Mutating a minibinder against a PadR family transcriptional regulator

The target was a PadR family transcriptional regulator from a Mycoplasmatota bacterium.

Target sequence: MDTQFKKGVVEVCVLNELKKEDTYGYKLVKSLSLVLEIGESTIYTMLRKLTNDGNLEVYEREGTDGPRRKYYSLTGIGNKRLLILIDEWELFSTKVNNLIGGLENE

Starting binder sequence: SMEEKLRRVIPQLMALREEYRERAAEAKAKLAALKEAGASKQAEGEAASAQYPNSMFAYMLSQLIQQLQRRLRRLEQ

In silico complex, binder last:
């Protein structure tokens, strides 16, 4: 499977999960790695990229009973990015379905 | 026939792929220009937002086109 394709799927999934709630990196990476069957390092790399691009913010919470954790929050820029990606996927899917739909009907 | 449909659909998919390739190239050129001008990270991020999905869609269309081309070749034999 192509690396660029995996990165696209990871980006949308990361943004969408963080739209629901802030979460810490370990939890997000473990859940997405399992669901997508994608290596954890790829997901961590995407978290760093999205943070550097301004789509995510990072803050640390000092744990009373455990190690410090990096929490990620979706920024306004990140939310706009997510909405654009969703719209682009829907448009792309519609165009492709219009072209290949006749193949499936026969 | 399936052969007739594939001969019609494959060029249409190739044309659509080229549209996404052009959009990705335009976004890449715009991002490069903003970086040379020393634009803010926000401006660069906004310009990059169009490049990434268009490049991915072009890649996905290439995979689909290759699969359909192989199917057409088998049917023609």
């Amino acid at each position: 499977m192509d690396t660029q394709f995996k990165k696209g799927v990871v980006e949308v999934c990361v943004l969408n999960e963080l739209k629901k709630e802030d979460t810490y990196g370990y939890k997000l990476v473990k859940s997405l790695s399992l669901v997508l069957e994608i290596g954890e390092s790829t997901i961590y790399t995407m978290l760093r990229k999205l943070t550097n691009d301004g789509n995510l913010e990072v803050y640390e919470r000092e744990g009373t009973d455990g190690p410090r954790r990096k929490y990620y929050s979706l920024t306004g820029i990140g939310n706009k990015r997510l909405l654009i990606l969703i719209d682009e996927w829907e448009l792309f899917s519609t165009k492709v379905n219009n072209l290949i739909g006749g193949l499936e009907n026969e | 026939s399936m052969e007739e449909k594939l001969r019609r659909v494959i060029p249409q998919l190739m044309a659509l792929r080229e549209e996404y390739r052009e959009r990705a190239a335009e976004a890449k050129a715009k991002l490069a220009a903003l970086k040379e001008a020393g634009a803010s990270k926000q401006a660069e991020g906004e310009a990059a937002s169009a490049q990434y999905p268009n490049s991915m869609f072009a890649y996905m269309l290439s995979q689909l086109i290759q699969q359909l081309q192989r199917r057409l070749r088998r049917l023609e034999q």

All structures and outcomes here came from computational predictions of the binding interface, and none was measured.

1. The starting design, serving as the template, received Y to D at position 20, S to I at position 49 and F to Q at position 57. Y20 had rested on target F92, S49 on R81 with a backbone hydrogen bond, and F57 on E88, W89 and F92. Predicted affinity fell sharply, and the template was kept. The variant could not be placed reliably on the target. Losing aromatic rings around target F92 was a plausible cause, though the mutations were not separated.

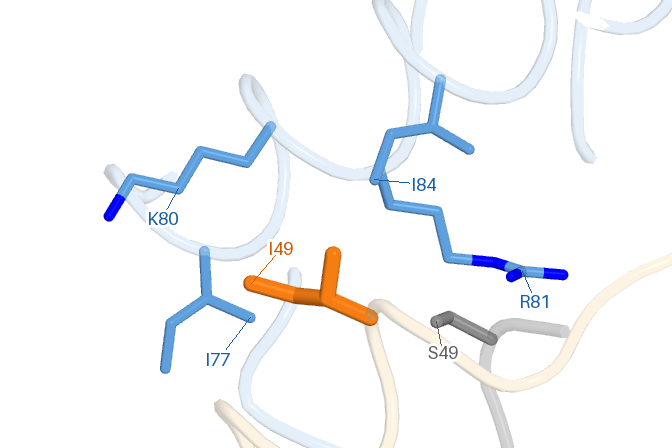
S to I at binder position 49 near target I77, R81 and I84, with the old side chain gray, the new one orange and target residues blue. These views use one predicted model apiece and draw its polar contacts as dashes; the text counts only contacts that most of the models share.

2. Next came V to A at position 9, Q to V at position 42 and A to S at position 48. V9 had leaned on target L103 and Q42 on I77, while A48 had no regular partner. These mutations yielded a binder predicted to match the template, and were dropped. A9 only grazed target L99 and L103, V42 grazed D53 and I77, and S48 grazed K49, suggesting that the lost packing had contributed little.

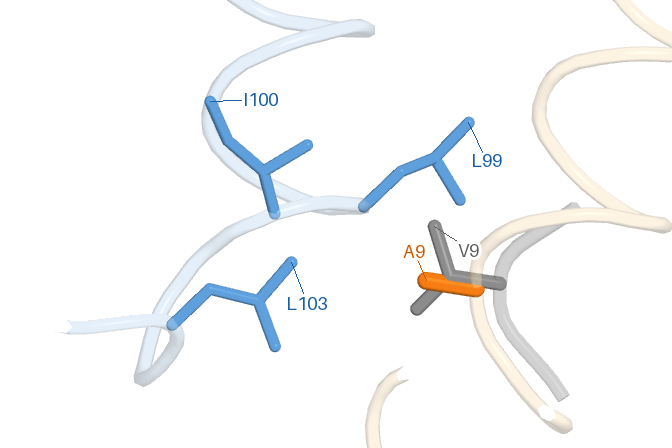
V to A at binder position 9, with target L99, I100 and L103.

3. This variant combined L to Q at position 13, E to L at position 19 and P to V at position 53. L13 had sat against target L99 and I100, E19 had brushed K95, and P53 had met L85. Of the two designs, the template was the better predicted binder, and it stayed. Q13 kept target L99 but lost I100, while L19 and V53 retained the old contacts. A polar amide on a hydrophobic patch may have outweighed the packing gained elsewhere.

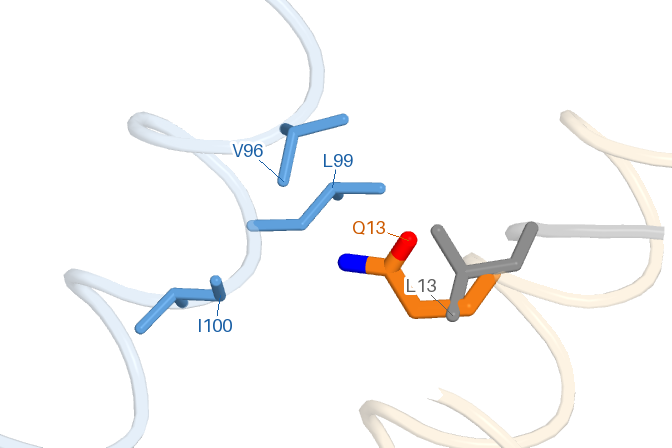
L to Q at binder position 13, with target V96, L99 and I100.

4. The mutations were R to K at position 23, F to Y at position 57 and L to F at position 68. R23 had been near the similarly charged target K95, F57 against E88, W89 and F92, and L68 against L103. Computed affinity was maintained, and the template stood. K23 preserved the charge conflict, Y57 kept the ring's contacts and hydrogen-bonded to the backbone of target W89, and F68 added I100. Tyrosine seemed an adequate substitute, but the extra contacts brought no net benefit.

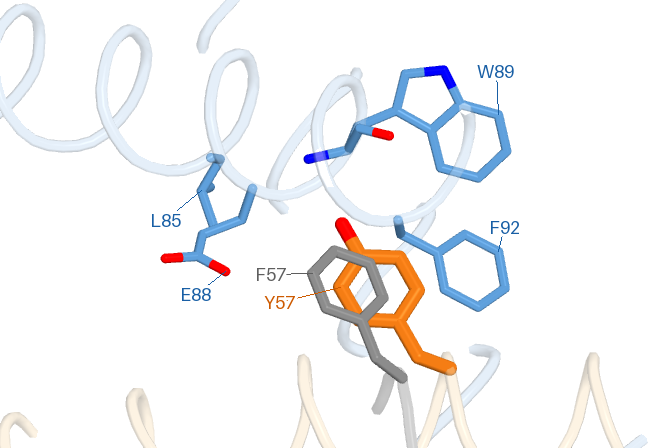
F to Y at binder position 57, with target L85, E88, W89 and F92.

5. F to L at position 57 alone replaced the ring lying against target E88, W89 and F92. It yielded a looser predicted binder and was discarded. L57 still reached target W89 and F92 but missed E88. Hydrophobicity alone was apparently insufficient, probably because a broad, flat ring covered this surface better than a smaller branched chain.

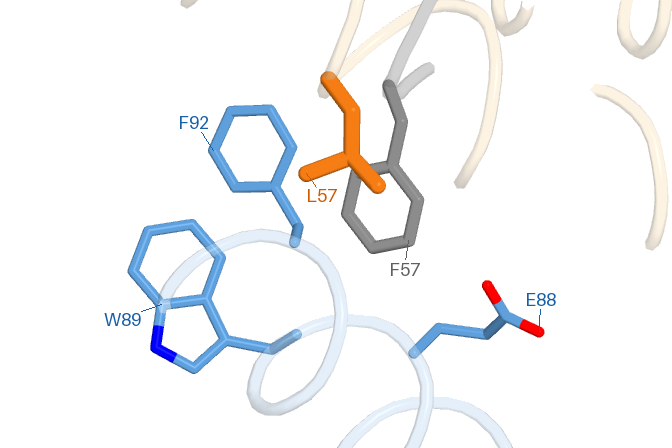
F to L at binder position 57, with target E88, W89 and F92.

6. Q to H at position 51 altered a residue with no consistent target contact. Neither variant nor template was clearly the better predicted binder, so the template remained. H51 just reached target Q4, and binder V9 picked up target L99, evidently too little to matter.

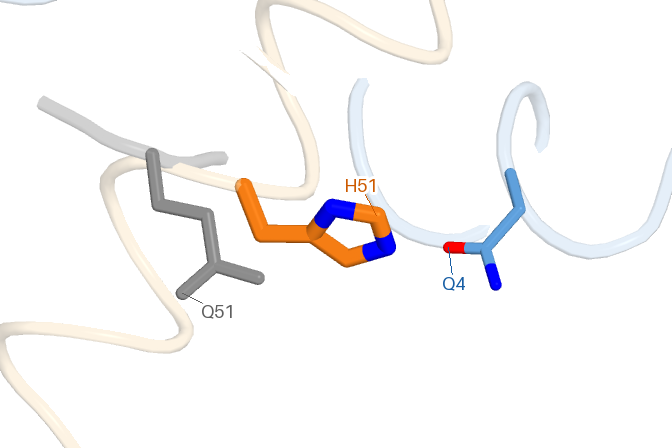
Q to H at binder position 51, with target Q4.

7. L to V at position 64 shortened a side chain that had skimmed target V96 and I100. Modelled affinity held about level, and the mutation was not adopted. V64 made no lasting contact with the target, so leucine's light touch had probably been worth little in this template.

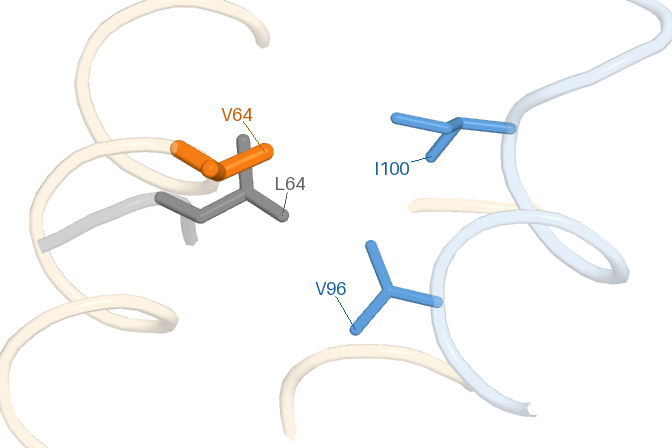
L to V at binder position 64, with target V96 and I100.

8. This variant carried K to N at position 41, Q to H at position 51 and Y to R at position 52. K41 had brushed target N52, Q51 had lacked a partner, and Y52 had lain against K7. The mutations yielded a tighter predicted binder, which became the template. N41 settled against target N52, and H51 grazed Q4. R52 kept target K7 and formed a salt bridge with E11, despite approaching the positive R81, while binder M56 gained target W89. The salt bridge was an attractive explanation, since H51 alone had been neutral, but its effect was not isolated.

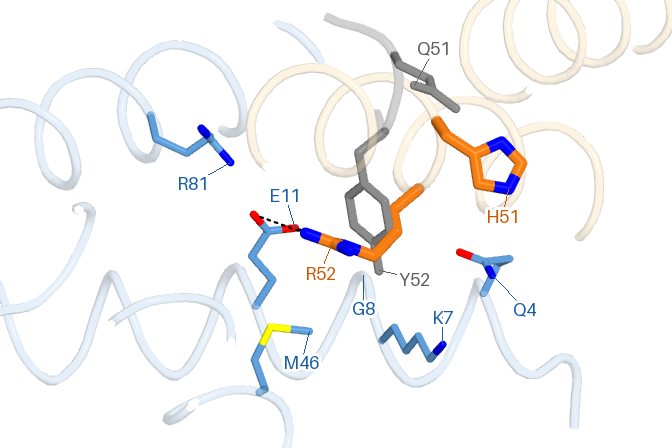
Y to R at binder position 52 and Q to H at position 51, with target Q4, K7, E11 and R81.

9. The new template received N to K at position 41, Q to V at position 42 and F to L at position 57. N41 had met target N52, Q42 had skimmed D53 and I77, and F57 had covered E88, W89 and F92. The better predicted binder was the template, which was retained. K41 and V42 lost touch with the target, L57 held only F92, and binder S49 lost a hydrogen bond to target E11. Given variant 5, removing the ring probably contributed.

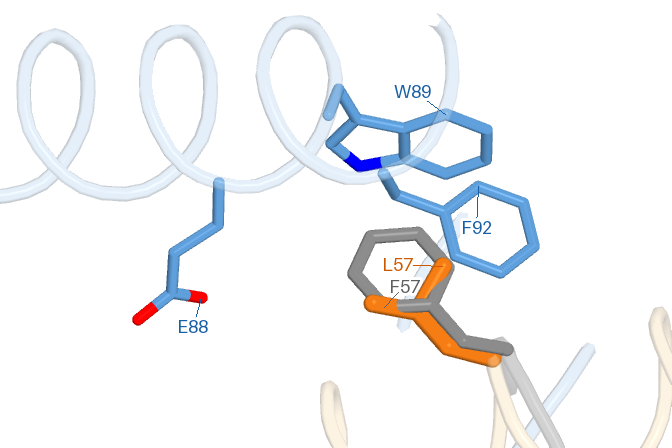
F to L at binder position 57, beside target E88, W89 and F92.

10. F to L at position 57 was then made by itself in this template, where the ring still contacted target E88, W89 and F92. Predicted affinity decreased, so F57 stayed. Leucine again missed target E88, and binder M56 came away from target W89. The ring may therefore have supported its neighbor's packing as well as its own.

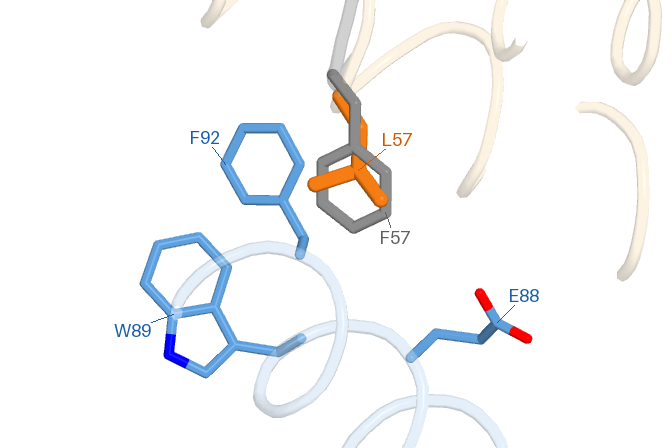
F to L at binder position 57, shown with target E88, W89 and F92.

11. Next were L to Y at position 6, E to Y at position 46 and L to F at position 64. L6 had rested on target L103, E46 had grazed R81, and L64 in this template had pressed against I100. The set yielded a weaker modelled binder and was dropped. Y6 kept target L103, Y46 found no stable partner, and F64 exchanged I100 for a faint touch on V96. The added aromatic bulk seemed to fit poorly, though no single site could be blamed.

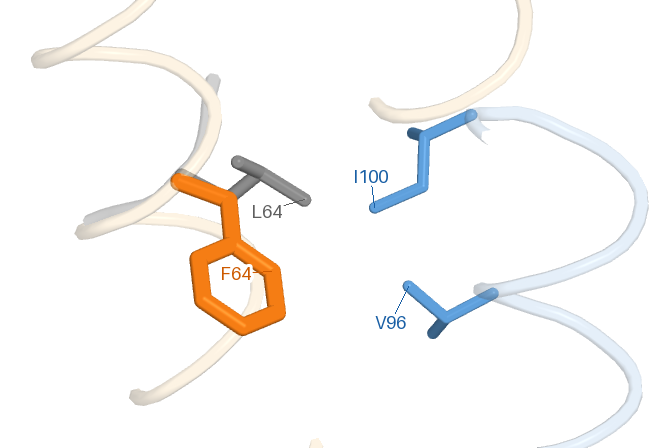
L to F at binder position 64, with target V96 and I100.

12. This variant joined M to Q at position 14, Q to V at position 42 and Q to E at position 67. Only Q42 had reached the target, lightly, at D53 and I77. Neither design was predicted to bind better, and the template was kept. Q14 and E67 remained out of contact, V42 brushed target D53, and binder L64 lost its packing against target I100. The mutated sites were probably too peripheral to matter much.

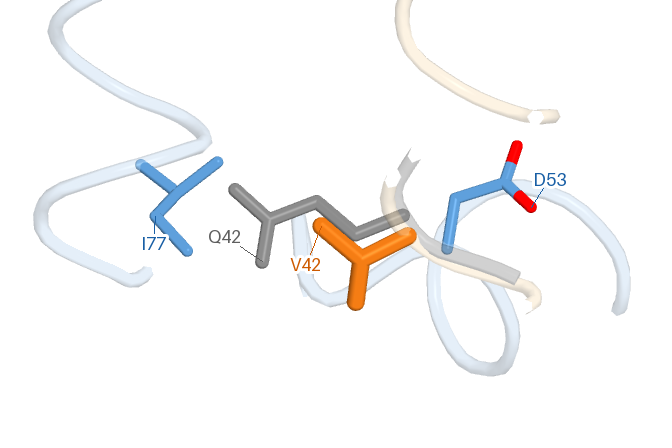
Q to V at binder position 42, with target D53 and I77.

13. Q to V at position 42 was made alone, replacing the glutamine that skimmed target D53 and I77. Expected affinity was essentially unchanged, and Q42 stayed. V42 retained only a glancing contact with target D53, supporting the view that this position carried little of the interface.

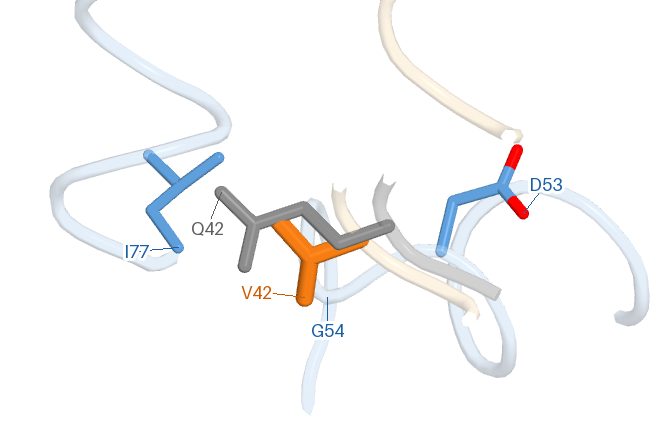
Q to V at binder position 42, with target D53, G54 and I77.

14. The mutations were H to Q at position 51, R to K at position 52 and M to A at position 60. H51 had grazed target Q4, R52 had met K7 and paired with E11, and M60 had nestled against F5, W89 and F92. They yielded a looser predicted binder and were rejected. Q51 lost contact, K52 sat near the positive target K49 with no bridge to E11, and A60 scarcely reached F92. Binder S49 also lost its bond to target E11. Either the broken polar contacts or the missing methionine bulk could have explained the decline, which a new salt bridge between binder E19 and target K95 did not prevent.

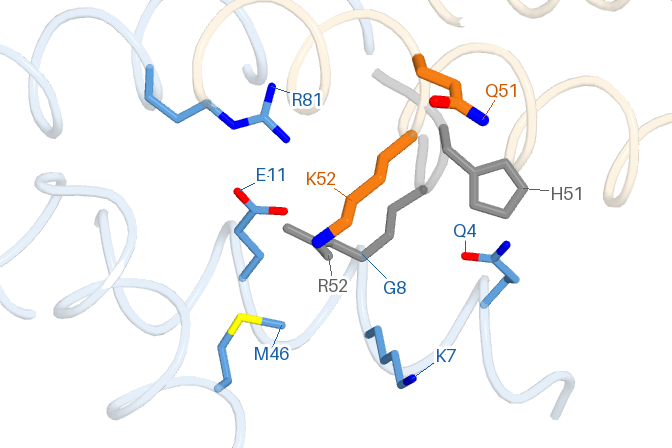
R to K at binder position 52 and H to Q at position 51, with target Q4, K7, E11 and R81.

15. P to S at position 53 replaced a proline in the binder's second helix that had rested on target L85. Of the two, the variant was by far the better predicted binder, and it became the template. S53 traded that packing for a hydrogen bond to target E88, while binder V9 and Q42 settled onto target L99 and I77, respectively. The small hydroxyl side chain likely suited the nearby carboxylate. Removing proline, which cannot donate a backbone hydrogen bond, may also have relaxed the helix.

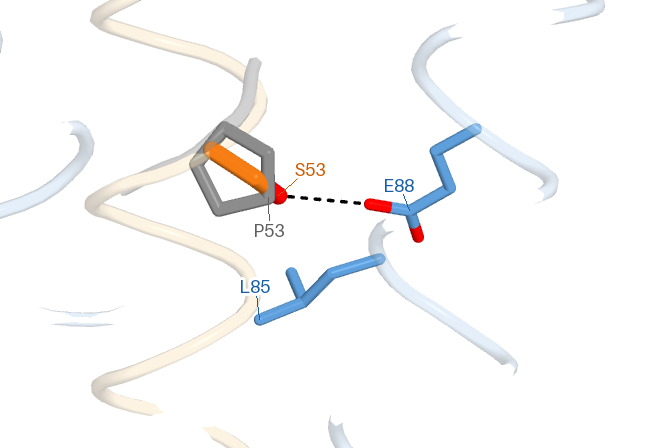
P to S at binder position 53, with target L85 and E88.

16. That template received Q to V at position 42, S to N at position 53 and Y to E at position 59. Q42 had contacted target I77, S53 had bonded to E88, and Y59 had lain against D2 and F5. Computed affinity decreased, and none was kept. V42 made only faint contacts, N53 met target L85 without bonding to E88, and E59 stayed against D2 and F5. The lost hydrogen bond and an acid placed beside target D2 were both plausible causes.

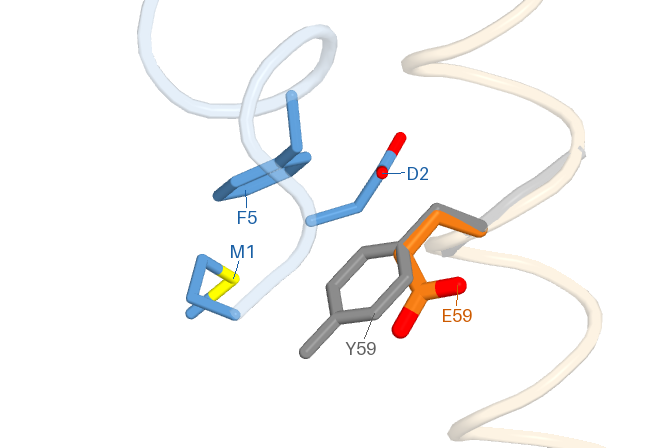
Y to E at binder position 59, with target M1, D2 and F5.

17. This variant had V to L at position 9, F to H at position 57 and L to E at position 61. V9 had touched target L99, F57 had covered E88, W89 and F92, and L61 had adjoined F92. The combination yielded a far weaker predicted binder, so the template stood. No dependable bound arrangement emerged from which to read contacts. A polar ring and a charge beside target F92 may have disrupted the hydrophobic center of the interface.

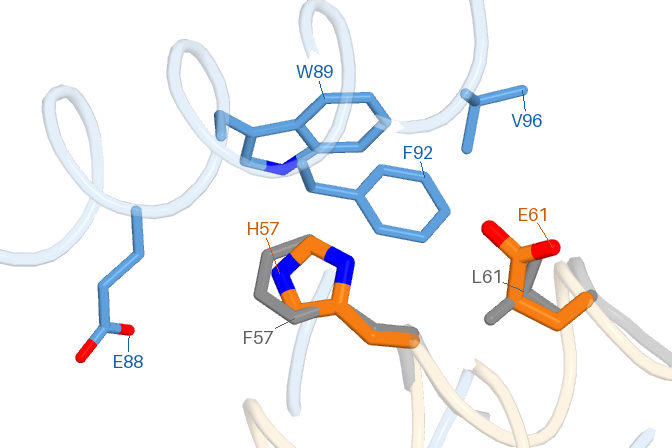
F to H at binder position 57 and L to E at position 61, laid onto the template's pose, with target E88, W89, F92 and V96.

The best design overall was variant 15, predicted to bind far better than the start, with a confidently modelled interface. It carried K to N at position 41, Q to H at position 51, Y to R at position 52 and P to S at position 53.

Final binder sequence: SMEEKLRRVIPQLMALREEYRERAAEAKAKLAALKEAGASNQAEGEAASAHRSNSMFAYMLSQLIQQLQRRLRRLEQ

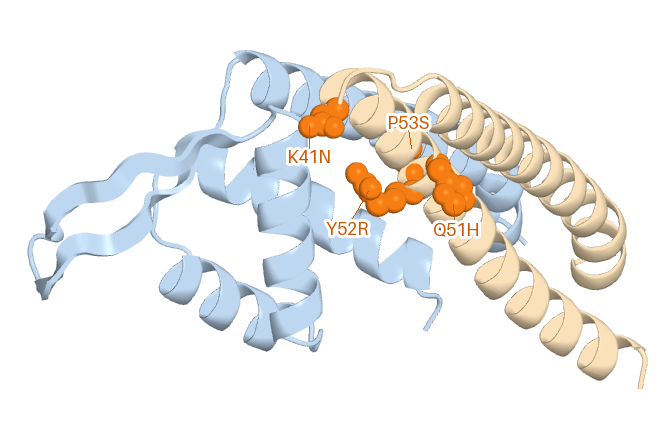
The whole final complex, with the target pale blue, the binder pale orange and side chains that differ from the start as orange spheres.

The predictions favored a binder that covered target F5, W89 and F92 with large hydrophobic side chains, supplied here by Y20, M56, F57, Y59, M60 and L61. The evidence was clearest at position 57, where phenylalanine consistently beat leucine and tyrosine appeared acceptable. Binder M2, L6, V9, L13, L64 and L68 extended the nonpolar surface over target L99, I100 and L103.

Beside that core, the predictions favored serine at binder position 53, bonding to target E88, the only substitution that improved predicted binding on its own. They also favored designs with arginine at position 52, paired with target E11, although that position only ever changed alongside others. Positions 42 and 51 were tolerant.

The predictions argued against proline at binder position 53 and leucine at 57. Less directly, from combined mutations, they disfavored polar or charged replacements at 13, 20, 57, 59 and 61, lysine at 52, valine or asparagine at 53, alanine at 60 and an aromatic ring at 64.